Reading a minibinder's interface with a hydrogenase maturation protease

The surface this binder covers is a mostly helical patch on a hydrogenase maturation protease from Ammonifex, where hydrophobic side chains lie among acidic ones. The 88-residue binder meets it with its third and fourth helices. Nothing here has been assayed: every structure and every effect on binding is a model's prediction.

Target sequence: MERKARVVVLGCGHPYGGDDAVGLEVVRRLREEGLPPGVEAVECSTAGLGILDFLYGAEKAILVDAMVADLPPGSVLRLTEADLPKGARRLSAHDVTVREALAWGREVGVPMPEELIVIGIVGRQMGLWQETLSPEVEEAVPRAVALARREIERFLQNES

Starting binder: MTEEEKEARREVLRRKMEAIAEDAEKRGEPLTEEEVEEFIALLKEYLGTFEDPRRRAIEFLALYILVKGAILDEKTKERLVEVLREMD

The two are predicted to dock like this:
């Protein structure tokens, strides 16, 4: 019974990066509340090639991450793969965007998810060696969890 | 070989492949044919240390991403991909 999860939810961030930790918190909440069979939620505390282990062989992926945008802190955004910025940095310090990992994996024939949804939470303060979320981002966590659950249900209802 | 011996060898091979890529990046030019041949030989040995095809594919992709900036030649890309396909 060592089946791979059909849907993987990746919460990315640094635990001491202030609002950058929001993706980790969302994943923790999803786990605490429970997940349907075939769904795995994983904390990914560093960006980089380690994310490939979680993406490999999954049918669908949800990435939960803090973002910088010209929107109020605590805004919760649903982004498709096409909505992600182009021109991501190349690997020289293990910085790989999820978009590049998917594109290159598909190019070389490594099994990658067929669909990616990104749940972005606009942060106020990131990378300042803080252990807590700002109030606005803390208030966004339940909304991001709810959005993630809606996407999980959508993926599971579209069984392939 | 033991798993510890395999991991030690993997580290040596990774470092050699990374060095080839770093040298090419410093030049700002694609790998030379000699560099491509050496890289392919190292890659074959490296991937050969893994028994699990899933692990081989992930390790291949990680290295491919690492060196993509140094490899601009479509022919070289195809040669690297063929290494993985021939092993699986």

Each variant is compared with the baseline, the best design so far. Numbered residues belong to the binder unless marked as the target's.

Would tyrosine in place of Arg54, valine in place of Ala62 and histidine in place of Tyr64 mature affinity? No, predicted affinity erodes sharply. Originally, Arg54 hydrogen-bonds to the backbone of target Asp53, Ala62 touches target Leu49, and Tyr64 covers target Trp104 and Val108. The variant cannot be placed reliably, so the cause stays open.

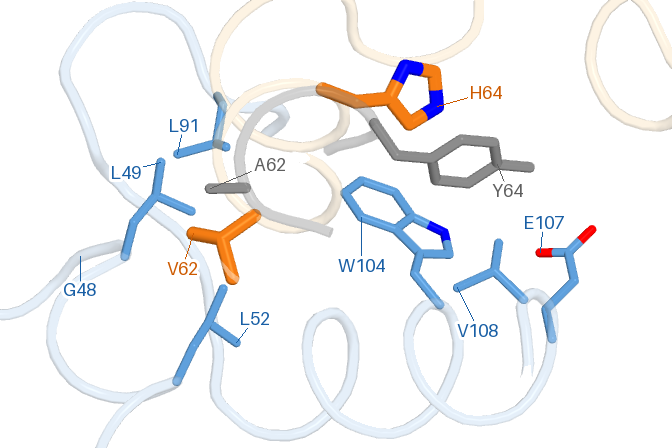
His64 and Val62, overlaid on the earlier pose near target Leu49, Trp104 and Val108, with old side chains gray, new ones orange and target residues blue. The close-ups each come from a single predicted structure, whose polar contacts are dashed; the text goes by what most predictions agree on, which may be fewer bonds.

Does binding go up, go down or stay flat with methionine in place of Tyr64 and tyrosine in place of Leu84? Up, by prediction, and this becomes the baseline. Met64 keeps target Trp104 but releases target Val108. On helix 4, Leu84 only grazes target Val110, whereas Tyr84 rests against target Val108 and Val110. Flexible methionine may suit the tryptophan while the larger ring covers the valines, but their contributions are not separated.

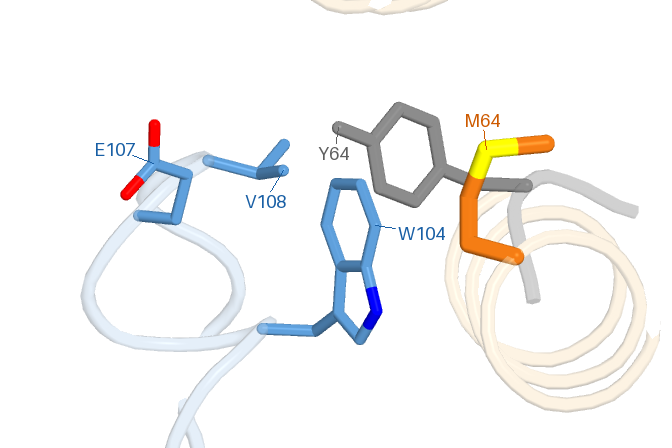
Methionine in place of Tyr64, near target Trp104, Glu107 and Val108.

Does a variant with isoleucine in place of Val81 and leucine in place of Tyr84 bind less well? No, about as well in the model, and the baseline stands. Ile81 adds target Trp104 to its contact with target Val108, while Leu84 scarcely reaches either target valine. The changes may cancel, or both may matter little.

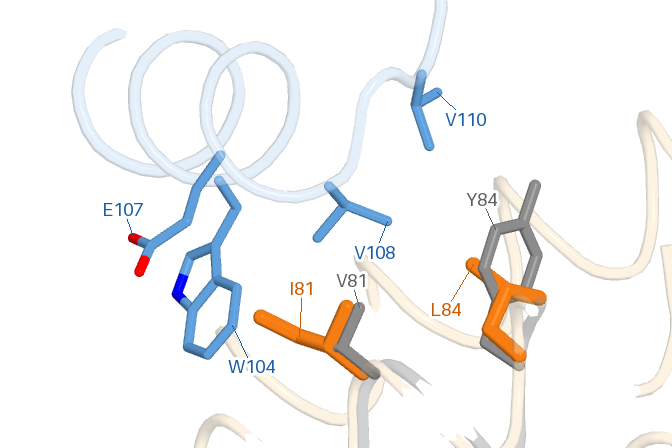
Ile81 and Leu84, near target Trp104, Val108 and Val110.

Could leucine in place of Ile58 and threonine in place of Lys77 boost binding? No, they are expected to reduce it. Position 58 still meets target Leu52, Asp53 and Tyr56, and position 77 still meets target Trp104. However, Arg54 loses its hydrogen bond to the target backbone, possibly through a small shift in packing.

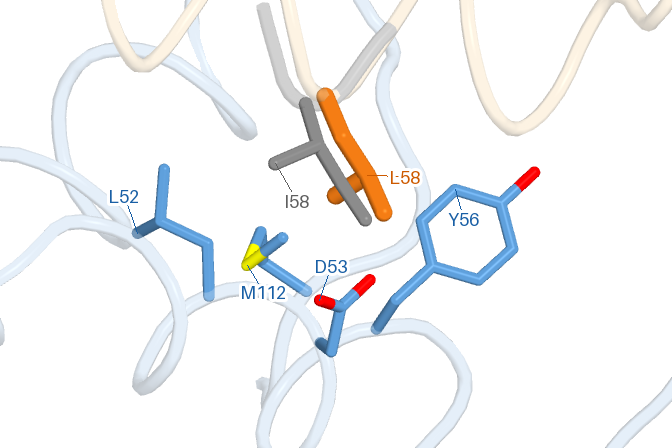
Leucine in place of Ile58, near target Leu52, Asp53 and Tyr56.

Would valine in place of Arg54, glutamate in place of Leu61 and methionine in place of Ala62 improve affinity? No, predicted affinity falls steeply, and no trustworthy pose emerges. Baseline Leu61 nestles among target Trp104, Val110 and Met112, where burying a charge should be costly. Losing Arg54's hydrogen bond or crowding target Leu49 could also contribute.

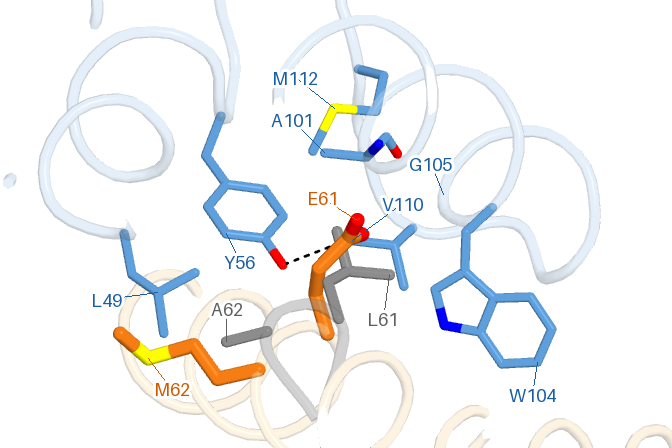
Glu61 and Met62, near target Leu49, Trp104, Val110 and Met112.

Which way does binding move with tryptophan in place of Glu59 and tyrosine in place of Met64? Far down, the model predicts. Position 59 makes no lasting target contact either way. Tyr64 regains target Val108, but Tyr84 loses it, and Leu61 leaves target Met112. The rigid ring may displace its neighbors, although Trp59 could act indirectly.

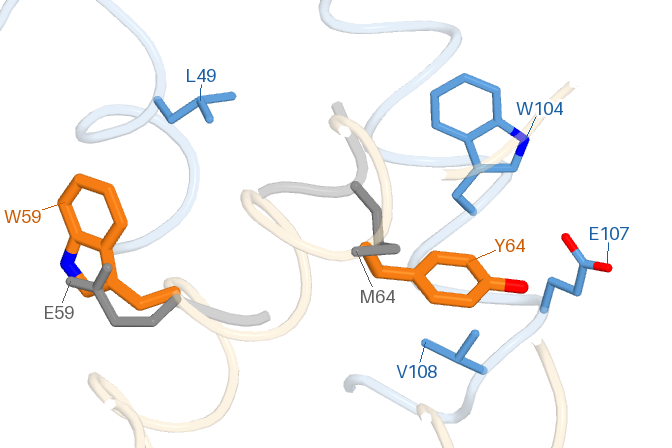
Tyr64 and Trp59, with target Leu49, Trp104 and Val108.

Is binding weaker with isoleucine in place of Glu59 and leucine in place of Ile65? Yes, it is predicted to be weaker. Position 59 stays off the target, and Leu65 touches target Leu52, Glu100 and Ala101 just as isoleucine does. The contacts do not explain the loss.

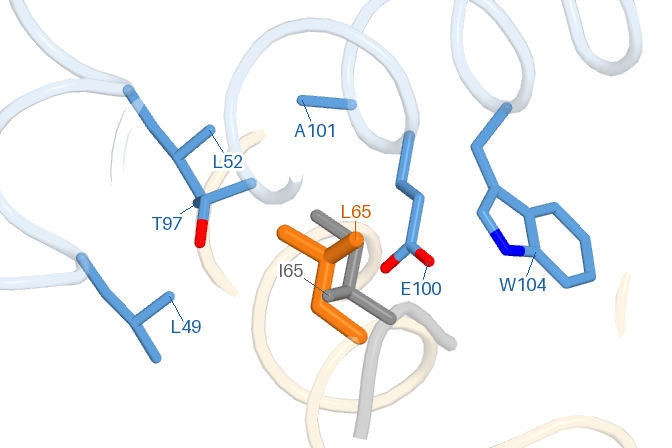
Leucine in place of Ile65, near target Leu52, Glu100 and Ala101.

Could glycine in place of Asp52, threonine in place of Leu61 and leucine in place of Ala62 strengthen binding? No, expected binding drops greatly. Loop position 52 stays clear of the target, and Leu62 adds target Leu52 to its contact with target Leu49. Thr61 reaches only target Leu52, abandoning target Trp104, Val110 and Met112. A short, polar side chain probably leaves that hydrophobic pocket underfilled.

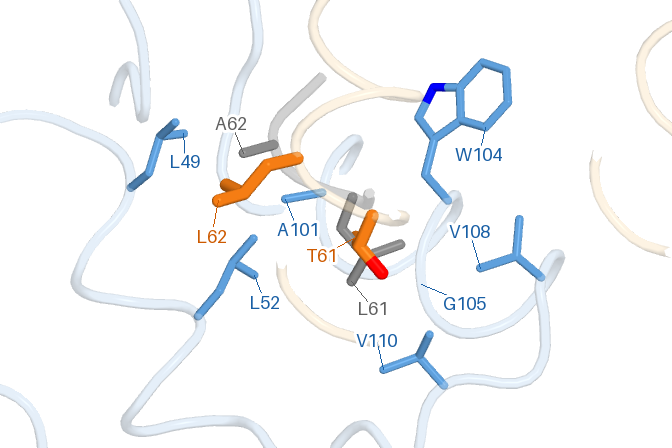
Thr61 and Leu62, near target Leu49, Leu52, Trp104 and Val110.

Would alanine in place of Arg54, valine in place of Ile58 and asparagine in place of Ile65 count as affinity maturation? No, modelled affinity erodes. Ala54 still touches target Tyr56 but loses the backbone hydrogen bond, while Val58 keeps its partners. Asn65 trades target Leu52 and Glu100 for target Thr97. Both the missing bond and reduced hydrophobic packing are plausible costs.

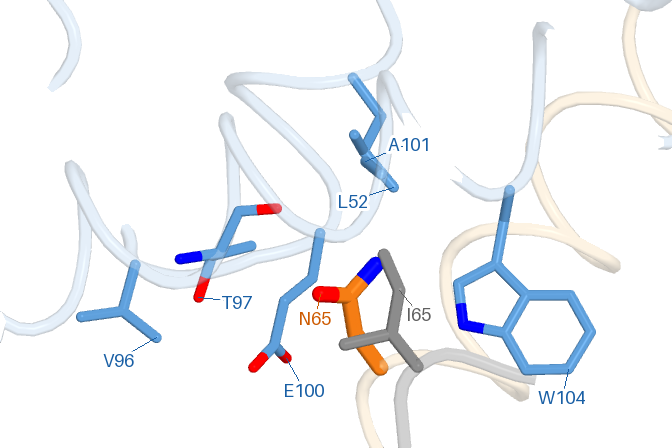
Asparagine in place of Ile65, near target Leu52, Thr97 and Ala101.

Does binding rise, fall or hold with isoleucine in place of Val67 and glutamine in place of Lys68? It rises in the prediction, giving a new baseline. Neither old residue holds a steady target contact in the preceding baseline, nor does Ile67. Gln68 lies against target Trp104 and hydrogen-bonds to it, plausibly because its amide can accept a bond from the indole NH, as lysine cannot. Phe60 and Leu80 also reach that ring, and Arg54 takes over from Arg55 in a salt bridge with target Asp53.

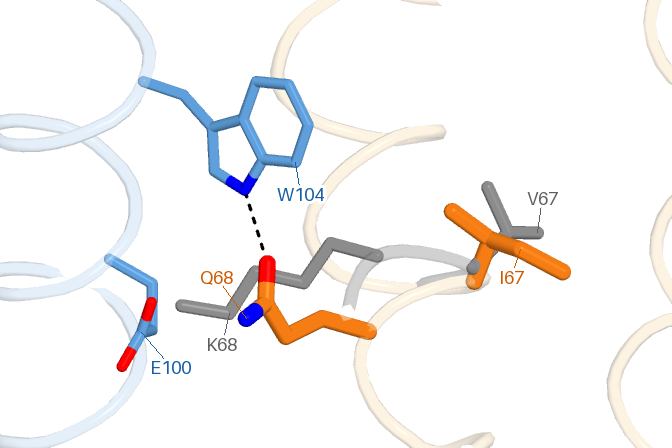
Gln68 and Ile67, with target Glu100 and Trp104.

Does a variant with isoleucine in place of Phe50, tyrosine in place of Met64 and glutamate in place of Gln68 bind less well? Yes, much less well by prediction. Loop position 50 stays off the target. Tyr64 adds target Val108, but Glu68 loses the hydrogen bond to target Trp104, and Phe60, Leu80 and Val81 all leave that ring. Tyrosine may again disturb packing, and nearby target Glu100 may repel the glutamate.

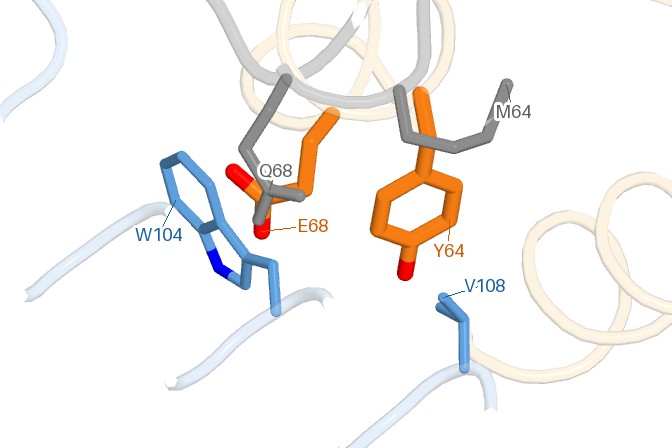
Glu68 and Tyr64 near target Trp104 and Val108, with the old binder overlaid on the new pose.

Could leucine in place of Phe60 and tryptophan in place of Arg85 boost binding? No, a large reduction is predicted. Leu60 keeps target Val108 but loses target Trp104, and position 85 shifts its hydrogen bond from the backbone of target Glu107 to that of Val108. Gln68's hydrogen bond and Arg54's salt bridge also vanish, suggesting a wider disturbance.

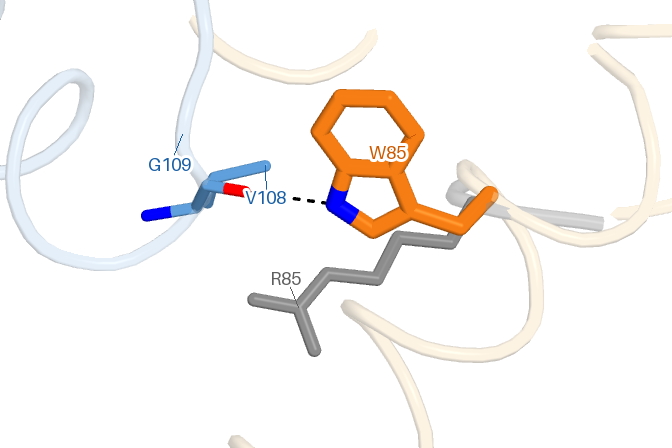
Tryptophan in place of Arg85 near target Val108 and Gly109, with the old binder overlaid on the new pose.

Would asparagine in place of Gln68 and proline in place of Lys77 mature affinity? No, computed affinity declines. The shorter amide hydrogen-bonds to target Glu100 instead of target Trp104. Pro77 still touches that tryptophan, but Phe60 and Leu80 do not. Asparagine may lack the reach, and proline may strain helix 4.

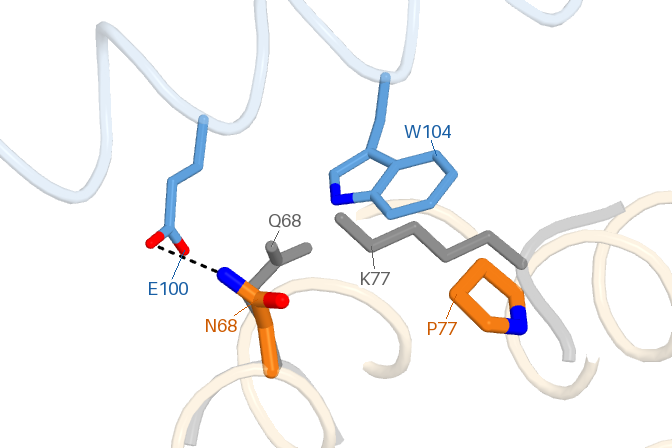
Asn68 and Pro77, near target Glu100 and Trp104.

Is binding up, down or flat with aspartate in place of Glu22, glutamate in place of Lys26 and lysine in place of Pro53? Flat, by prediction, so the baseline stands. Positions 22 and 26 on helix 1 and position 53 on helix 3 make no persistent target contact before or after, which probably explains the indifference.

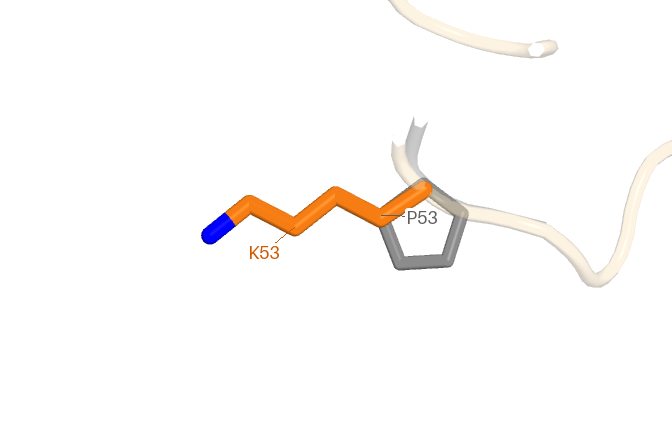
Lysine in place of Pro53, with no target residue close enough to draw.

Is binding weaker with aspartate in place of Glu22, lysine in place of Pro53 and lysine in place of Val81? No, it is predicted to be stronger, and the variant is kept. Like valine, Lys81 lies against target Trp104, Glu107 and Val108, but it adds a salt bridge to target Glu107. Its hydrocarbon stem can pack while its tip pairs with the acid. The other two mutations stay off the target and appeared in the preceding flat variant, making Lys81 the likeliest cause.

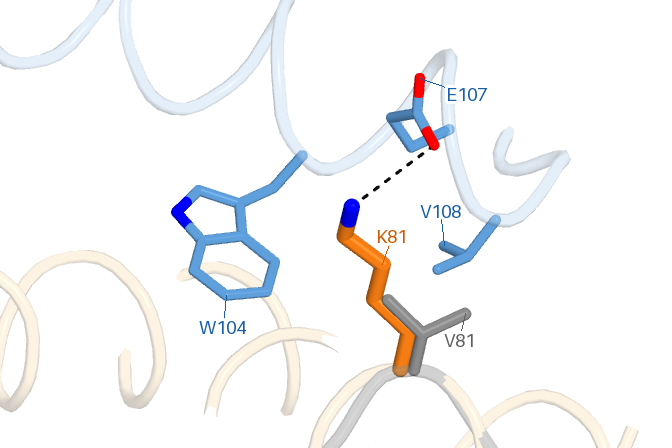
Lysine in place of Val81, near target Trp104, Glu107 and Val108.

That variant is the best overall, with a confidently modelled interface and far better predicted binding than the start. It carries Asp22, Lys53, Met64, Ile67, Gln68, Lys81 and Tyr84.

Final binder: MTEEEKEARREVLRRKMEAIADDAEKRGEPLTEEEVEEFIALLKEYLGTFEDKRRRAIEFLALMILIQGAILDEKTKERLKEVYREMD

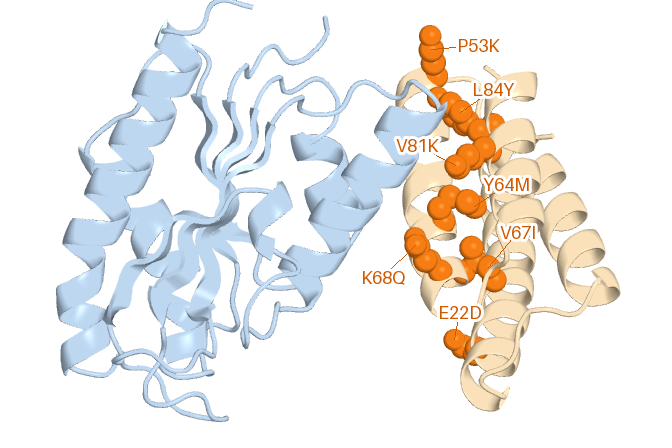
The final complex, with the target pale blue, the binder pale orange and side chains that differ from the start as orange spheres.

The predictions favor surrounding target Trp104 with hydrophobic Leu61, flexible Met64 and the packing of helix 4, plus a neutral amide at 68 long enough to hydrogen-bond to the ring. They favor Ile58 against target Leu49 and Leu52, Ile65 against target Ala101, and Phe60 on target Val108, with Tyr84 a useful but perhaps replaceable neighbor. At the edges, they favor long basic side chains: Arg54 for target Asp53, Lys81 for the side chain of target Glu107 and Arg85 for its backbone.

They argue against polar residues at 61, rings at 64, enlarging Ala62, shortening or acidifying Gln68, and replacing Arg54. Because these mutations come in combinations, each warning remains an inference.